Antibody Fv designs against a Cellulomonadaceae DUF2188 domain-containing protein

Target sequence: MEVLGREEATMVQVHTIHDGGQWRNRVDGLQQGTAYDDRSCAVAAGRLIVSELGGTFYGHDVDGHVVESWASSARPRRETVTARYTA

Starting Fv, numbered sequentially along the heavy (H:) and light (L:) chains: VH: QVQLVQSGAEVKKPGSSVKVSCKASGGTFRRYYISWVRQAPGQGLEWMGGIIPVFDDANYAQKFQGRVTITADESTSTAYMELSSLRSEDTAVYYCARVDARDDYQLVVDVWGQGTMVTVSS VL: QSVLTQPPSVSGAPGQRVTISCTGGNSNIGAGSPIHWYQQLPGAAPKLLIYGRSNRPSGVPDRFSGSQSGTSASLAITGLQADDEADYYCQSADSSTNILFFGGGTQLTVL

Modelled complex:
């Protein structure tokens, strides 16, 4: 499945980090462009990503230490959704 | 097998725009970083920008800022690159590229599209 | 201006060993950023050859190897074959901005 010979990840890892005086979320290594002045807003956004995709959230402090974590299961796929919207 | 299939070759006049599509099949699209890289005839690879489809989070190389727009449609697993105000120097093959960003490898292209030739001529 | 500098061309005879250098600076290679390598055969799209400094994807022969030290990275090709005639690119990235940087490319000729 993966070109690099690794299993394709089904679970996401989200880190809320302090970067350049602001807070951002990094999802599977990709830093998002949205920056937050308030850590709690970044944390809320990061946990929302984990709740949607399934995985683990790690919240960092200003010094980079992980100070909180949270895990969630992936939202179940809906097998019949496309049939409902066919016109 | 993951594939990126791009739209066909285009011939354009100066001052116009081009929009190239890149459809992913056989693998995950929405959580990857989809980049666009062009190559003028006889020249090297030039990164133009990229998007994280699930977040609609695009960024652009400074050289192309203001002329390039990168978008994605998760429902069809398709990314798009639109380049405006075309000039003859924009004649190139345009590639889409799927980027794996896991910590150990720090943004590596694991799949390339076949390329789309865009020719800009009077 | 390329952040990563490669020789424009290298050549070798069949069976020989060649190396292709990729020189960066203290802020990328010198700071430990991993270098990836791509092979582009004539008329084809690039293909991942080496990733994360020295790892080979499935299907890449072990006569291709990568290394990285100081401000430079190197791709080595042993047992050179005519089918190795291609352009080779090194690539790094800035993970804080998601910007990719490609070297200028090296044309390998097999004589």
């Amino acid at each position: 499945m993966e070109v690099l010979g690794r299993e394709e990840a089904t679970m996401v890892q989200v880190h809320t980090i302090h970067d350049g005086g602001q807070w951002r979320n990094r999802v599977d290594g990709l830093q998002q462009g949205t920056a937050y002045d308030d850590r709690s807003c970044a944390v809320a956004a990061g946990r929302l990503i984990v709740s949607e995709l399934g995985g683990t959230f790690y919240g960092h402090d200003v010094d980079g230490h992980v100070v909180e974590s949270w895990a969630s299961s992936a939202r179940p796929r809906r097998e019949t959704v496309t049939a409902r919207y066919t016109a | 097998q993951v594939q990126l299939v791009q739209s066909g070759a285009e011939v354009k006049k100066p001052g116009s725009s081009v929009k190239v599509s890149c459809k992913a099949s056989g693998g995950t699209f929405r959580r990857y970083y989809i980049s666009w890289v062009r190559q003028a005839p006889g020249q090297g690879l030039e990164w133009m920008g990229g998007i994280i489809p699930v977040f609609d989070d695009a960024n652009y190389a400074q050289k192309f800022q203001g002329r390039v727009t990168i978008t994605a449609d998760e429902s069809t697993s398709t990314a798009y690159m639109e380049l405006s105000s075309l000039r003859s120097e924009d004649t190139a093959v345009y590639y889409c590229a799927r980027v794996d960003a896991r910590d150990d490898y720090q943004l590596v292209v694991d799949v390339w599209g076949q390329g789309t030739m865009v020719t800009v001529s009077s | 201006q390329s952040v990563l500098t490669q020789p424009p061309s290298v050549s070798g005879a069949p069976g020989q060993r060649v190396t292709i250098s990729c020189t960066g600076g203290n802020s990328n290679i010198g700071a430990g950023s991993p270098i990836h390598w791509y092979q582009q055969l004539p008329g084809a799209a690039p293909k991942l050859l080496i990733y994360g400094r020295s790892n080979r994807p499935s299907g890449v022969p072990d006569r291709f190897s990568g290394s990285q030290s100081g401000t430079s990275a190197s791709l080595a090709i042993t047992g050179l074959q005519a089918d190795d005639e291609a352009d080779y690119y090194c690539q790094s990235a800035d993970s804080s901005t998601n910007i990719l940087f490609f070297g200028g490319g090296t044309q390998l000729t097999v004589l």

All structures and binding effects here are computed, and none has been tested experimentally.

1. Against the starting design, L:Tyr51Phe with L:Asn98Asp is predicted to leave a poorer binder. Framework L:Tyr51 rests against target Leu4, and L:Asn98 in CDR-L3 hydrogen-bonds to the target Gln31 backbone. Aspartate lacks asparagine's hydrogen-bond donor, which may matter, but the variant has no reliable placement and neither edit is isolated.

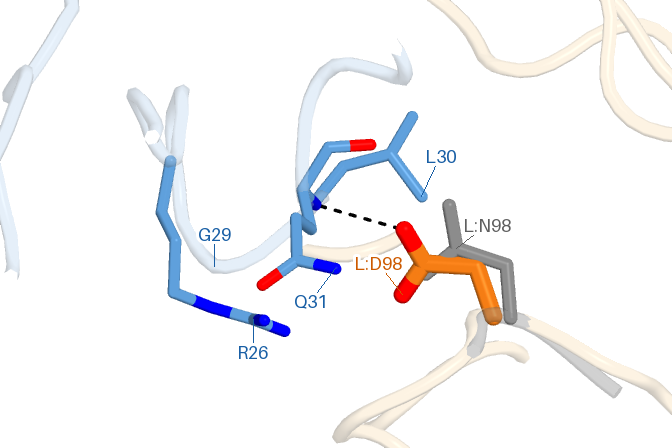
L:Asn98Asp near target Gly29, Leu30 and Gln31, with the old side chain gray, the new one orange and target residues blue. Throughout, dashed lines are the polar contacts of just the one model drawn; the text follows the consensus of the predictions, so the two can differ.

2. Scoring of H:Asp57His places it below the running best, still the starting design, in predicted binding. H:Asp57 in CDR-H2 hydrogen-bonds to the target Gly33 backbone. The new complex is uncertain, but a bulkier, largely neutral ring may substitute poorly for the carboxylate.

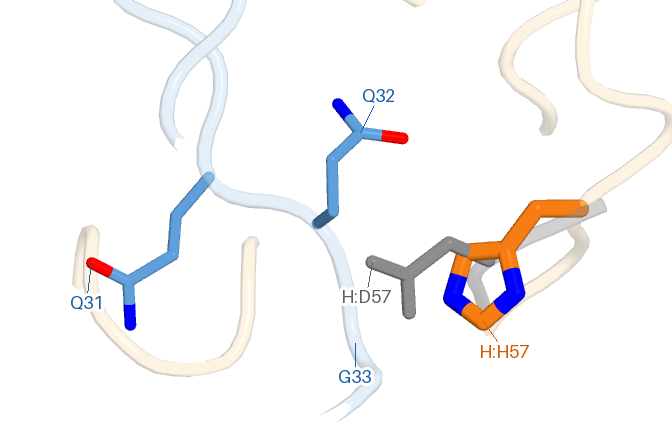
H:Asp57His near target Gln31, Gln32 and Gly33.

3. For predicted binding, H:Asp57Glu with H:Tyr105Gly is strongly beneficial. The longer H:Glu57 keeps the Gly33 backbone bond and adds hydrogen bonds to target Thr34, including its backbone. In CDR-H3, H:Tyr105 only grazes target Arg6, and its replacement grazes Gly29. The Fv repositions: H:Arg30 gains a salt bridge to target Glu52 and H:Val54 meets target Val27 and Ile49, while H:Thr28 loses packing with target Glu8. The credit cannot be divided, and both edits enter the running best.

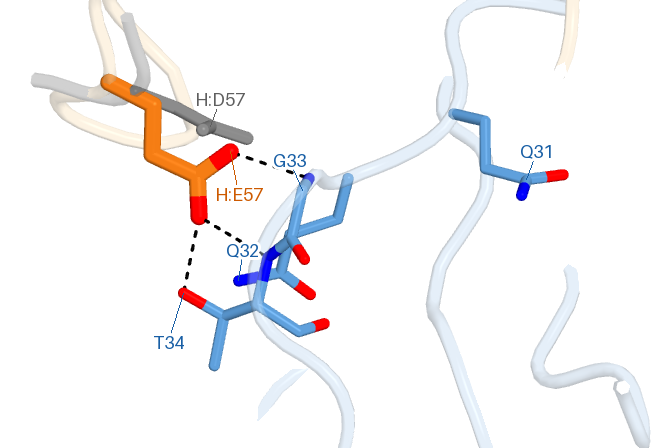
H:Asp57Glu near target Gln32, Gly33 and Thr34.

4. Once H:Ile52Trp and H:Arg98Trp are introduced, the modeled interaction weakens sharply. In CDR-H2, H:Trp52 extends the isoleucine's contact with target Leu30 to Val27 and Gln32. In CDR-H3, H:Trp98 finds no lasting partner, whereas arginine binds the target Arg6 backbone and forms a salt bridge with Glu8. The H:Arg30 bridge to Glu52 also goes. The lost polar contacts may outweigh the added ring surface.

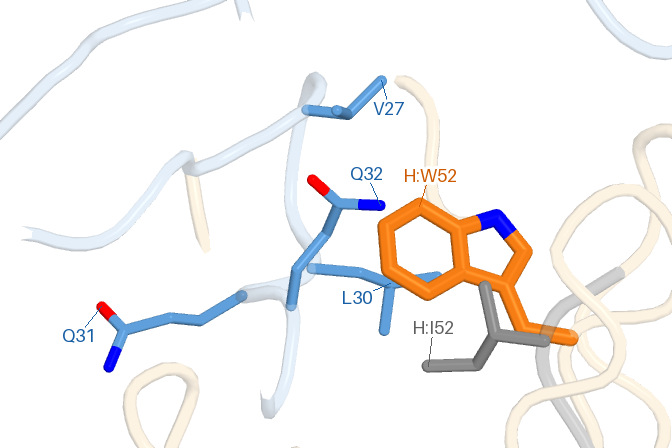
H:Ile52Trp near target Val27, Leu30 and Gln32.

5. Against the running best, H:Arg31Tyr with H:Asp103Thr is expected to leave a much poorer binder. H:Arg31 in CDR-H1 lies against target Glu8, Val12 and Leu53, bonds to the Ala9 backbone and pairs with Asp28. H:Asp103 in CDR-H3 pairs with target Arg6. Neither neutral replacement can form a salt bridge, a plausible cause, though the variant cannot be placed with confidence.

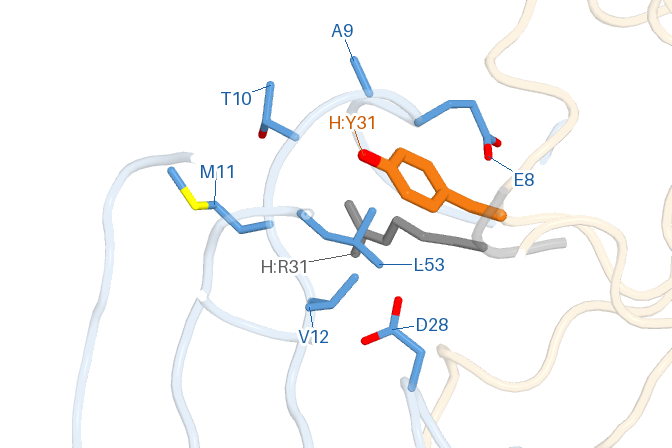
H:Arg31Tyr near target Glu8, Ala9, Val12, Asp28 and Leu53.

6. Scoring of H:Leu107His places its predicted binding about level with the running best. In CDR-H3, leucine brushes target Leu30, and histidine brushes Gly29 and Leu30. Such a peripheral site apparently accepts either chemistry. H:Leu107 stays.

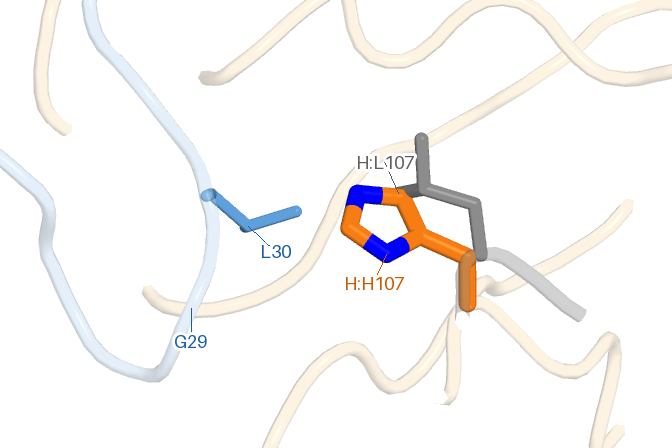
H:Leu107His near target Gly29 and Leu30.

7. For modeled binding, H:Glu57Thr with H:Arg102His is strongly detrimental. The short H:Thr57 loses the bonds to target Gly33 and Thr34. In CDR-H3, H:His102 keeps the arginine's contact with target Asp28 and sheds its like-charge approach to Arg6. The Fv shifts, pairing H:Arg98 with target Glu2 but pulling H:Val54 off Val27 and Ile49. Any relief of repulsion seems too small to offset the CDR-H2 losses.

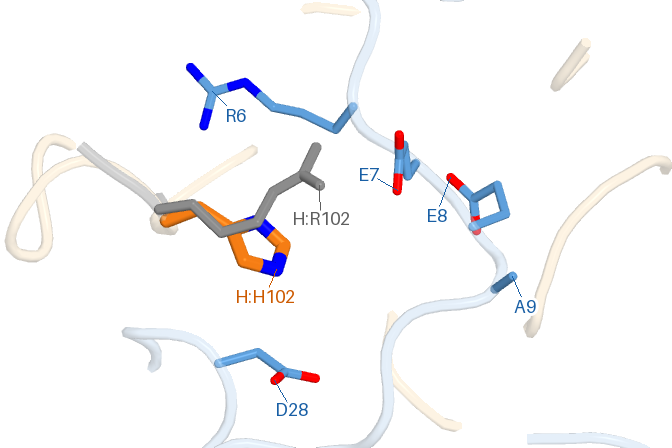
H:Arg102His near target Arg6, Glu8 and Asp28.

8. Once H:Tyr33Met is introduced, the predicted interaction persists essentially unaltered. Both side chains at this CDR-H1 position lie against target Leu30, suggesting that nonpolar surface suffices without a ring or hydroxyl. H:Tyr33 is retained.

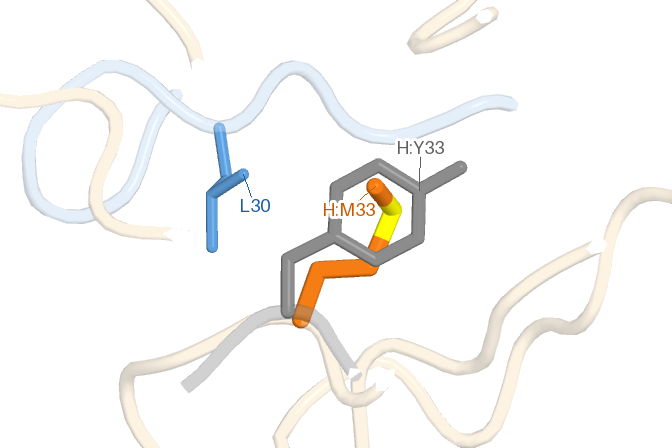
H:Tyr33Met beside target Leu30.

9. Against the running best, H:Gly26Glu with H:Arg31Ser is predicted to leave a far poorer binder. Position H:26 in CDR-H1 has no stable contact either way. Serine gives up the arginine's network, including the bridge to target Asp28, and only skims target Leu48 and Ser51 in a displaced complex. H:Arg30 also loses target Glu52. The contacts point to H:31, although that edit is not isolated.

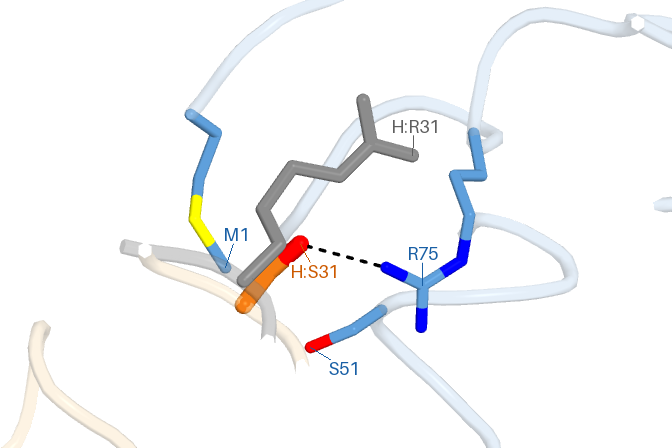
H:Arg31Ser near target Met1, Ser51 and Arg75, with the old binder laid onto the new pose.

10. Scoring of H:Val54Ala places it far below the running best in predicted binding. H:Val54 in CDR-H2 sits against target Val27 on a strand and Ile49 on a helix. No dependable complex emerges, but alanine is probably too small to cover this hydrophobic patch.

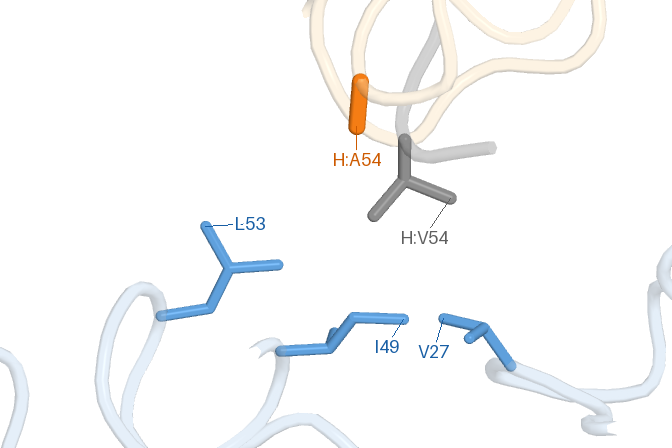
H:Val54Ala near target Val27, Ile49 and Leu53, with the variant laid onto the earlier design's pose.

11. For computed binding, H:Glu57Lys is severely detrimental. Glutamate can accept hydrogen bonds from the target backbone at Gly33 and Thr34, whereas lysine's charged amine only donates. The variant's placement is unresolved, but the result fits a need for an acidic acceptor.

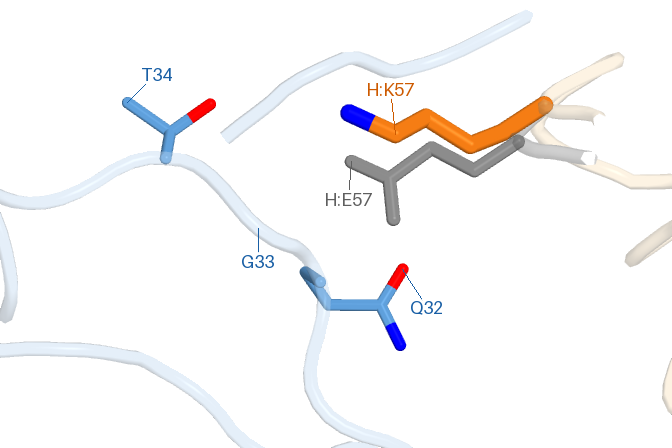
H:Glu57Lys near target Gln32, Gly33 and Thr34.

12. Once H:Glu57Leu and L:Tyr51Met are introduced, the predicted interaction weakens greatly. Leucine's side chain cannot hydrogen-bond to target Gly33 or Thr34, while L:Tyr51 by now only grazes target Met1. That makes H:57 the likelier cause, though the edits come together and the new complex is uncertain.

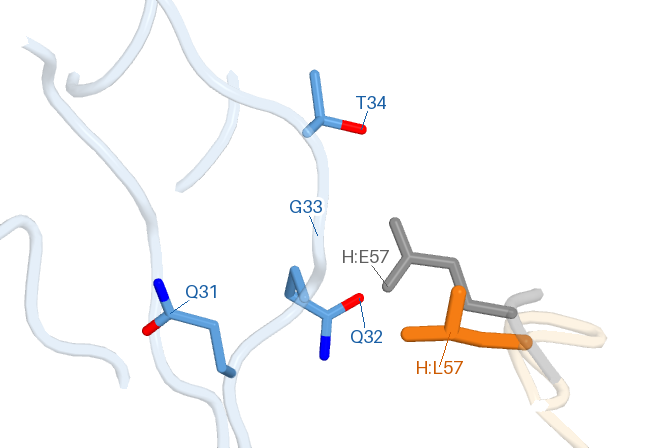
H:Glu57Leu near target Gln32, Gly33 and Thr34.

13. Against the running best, L:Pro57Met is expected to leave binding about unchanged. Proline and methionine at this CDR-L2 position both sit at the fringe of target Leu4, so the longer side chain finds nothing new. It is not carried forward.

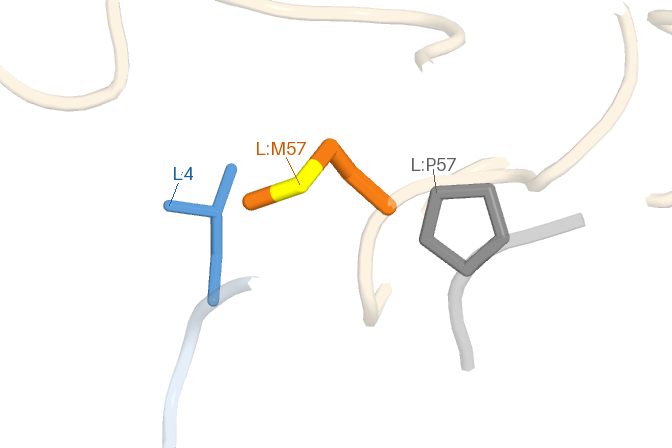
L:Pro57Met near target Leu4.

14. Scoring of H:Phe55Leu with H:Asp103Tyr places the design's predicted binding below the running best. In CDR-H2, H:Phe55 spans target Asn25, Arg26, Val27, Gln31, Gln32 and Ile49, while leucine keeps only Val27 and Gln32. H:Tyr103 still touches target Arg6 but forms no salt bridge. The Fv moves, H:Val54 trades Val27 and Ile49 for Leu53, and H:Arg30 loses Glu52. Reduced coverage and lost charge pairing may both contribute.

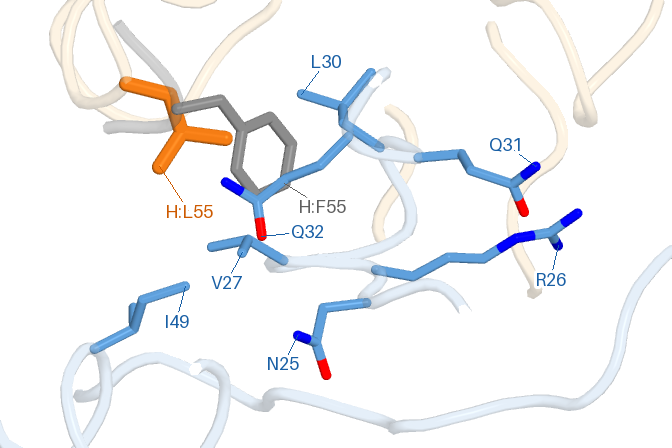
H:Phe55Leu near target Asn25, Val27, Gln31, Gln32 and Ile49.

15. For predicted binding, H:Pro53Leu is strongly beneficial, and it joins the running best. Neither residue has a steady target contact, and elsewhere H:Arg102 merely shifts its packing from target Arg6 to Glu8. The contacts do not explain the gain. Replacing the rigid proline might help CDR-H2 seat neighboring H:Val54 and H:Phe55.

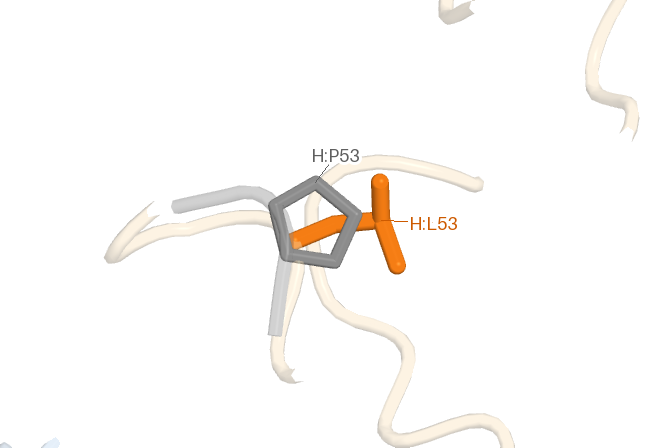
H:Pro53Leu, with no target residue close enough to be drawn.

16. Once H:Gly26Ala and H:Arg31Leu are introduced, the modeled interaction weakens. H:Leu31 still touches target Ala9 and Val12 but loses the backbone hydrogen bond and the Asp28 salt bridge. H:Ala26 gives up glycine's faint contact with target Glu7, and framework H:Val2 loses Gly5 and Glu7. Nonpolar contact seems an incomplete substitute for arginine, though the H:26 edit may share the cost.

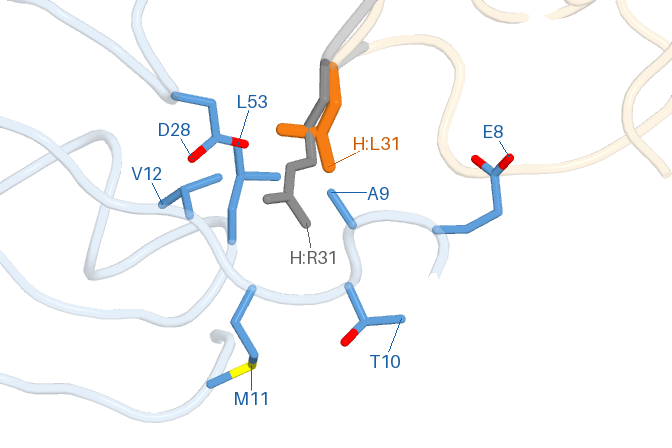
H:Arg31Leu near target Ala9, Val12 and Asp28.

The best design overall is design 15, carrying H:Pro53Leu, H:Asp57Glu and H:Tyr105Gly. It is predicted to bind far better than the start, with a confidently modeled interface.

Final sequence: VH: QVQLVQSGAEVKKPGSSVKVSCKASGGTFRRYYISWVRQAPGQGLEWMGGIILVFDEANYAQKFQGRVTITADESTSTAYMELSSLRSEDTAVYYCARVDARDDGQLVVDVWGQGTMVTVSS VL: QSVLTQPPSVSGAPGQRVTISCTGGNSNIGAGSPIHWYQQLPGAAPKLLIYGRSNRPSGVPDRFSGSQSGTSASLAITGLQADDEADYYCQSADSSTNILFFGGGTQLTVL

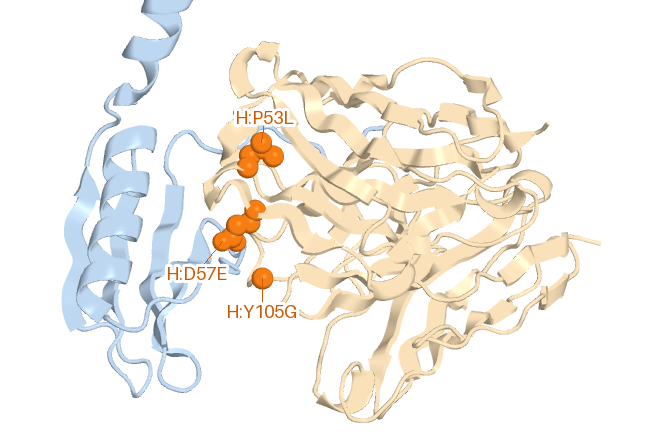
The final complex, with the target pale blue, the binder pale orange and side chains that differ from the start as orange spheres.

The predictions favor a binder led by its heavy chain. CDR-H2 should offer an acid at H:57, with glutamate reaching both target Gly33 and Thr34. It also needs nonpolar bulk around target Val27 and Ile49, supplied by valine at H:54 and a broad phenylalanine at H:55. Leucine is favored over proline at H:53, and glycine at H:105 is supported only alongside H:Glu57.

The modeled interface also rests on complementary charges: H:Arg30 with target Glu52, H:Arg31 with Asp28, H:Arg98 with Glu8, and H:Asp103 with Arg6. None of these binder residues is edited alone, so their individual weights are uncertain. Target Leu30 accepts tyrosine or methionine at H:33, and peripheral H:107 and L:57 tolerate the replacements tried.

The predictions argue against basic or neutral residues at H:57, smaller side chains at H:54 and probably H:55, and trading salt bridges for uncharged contacts.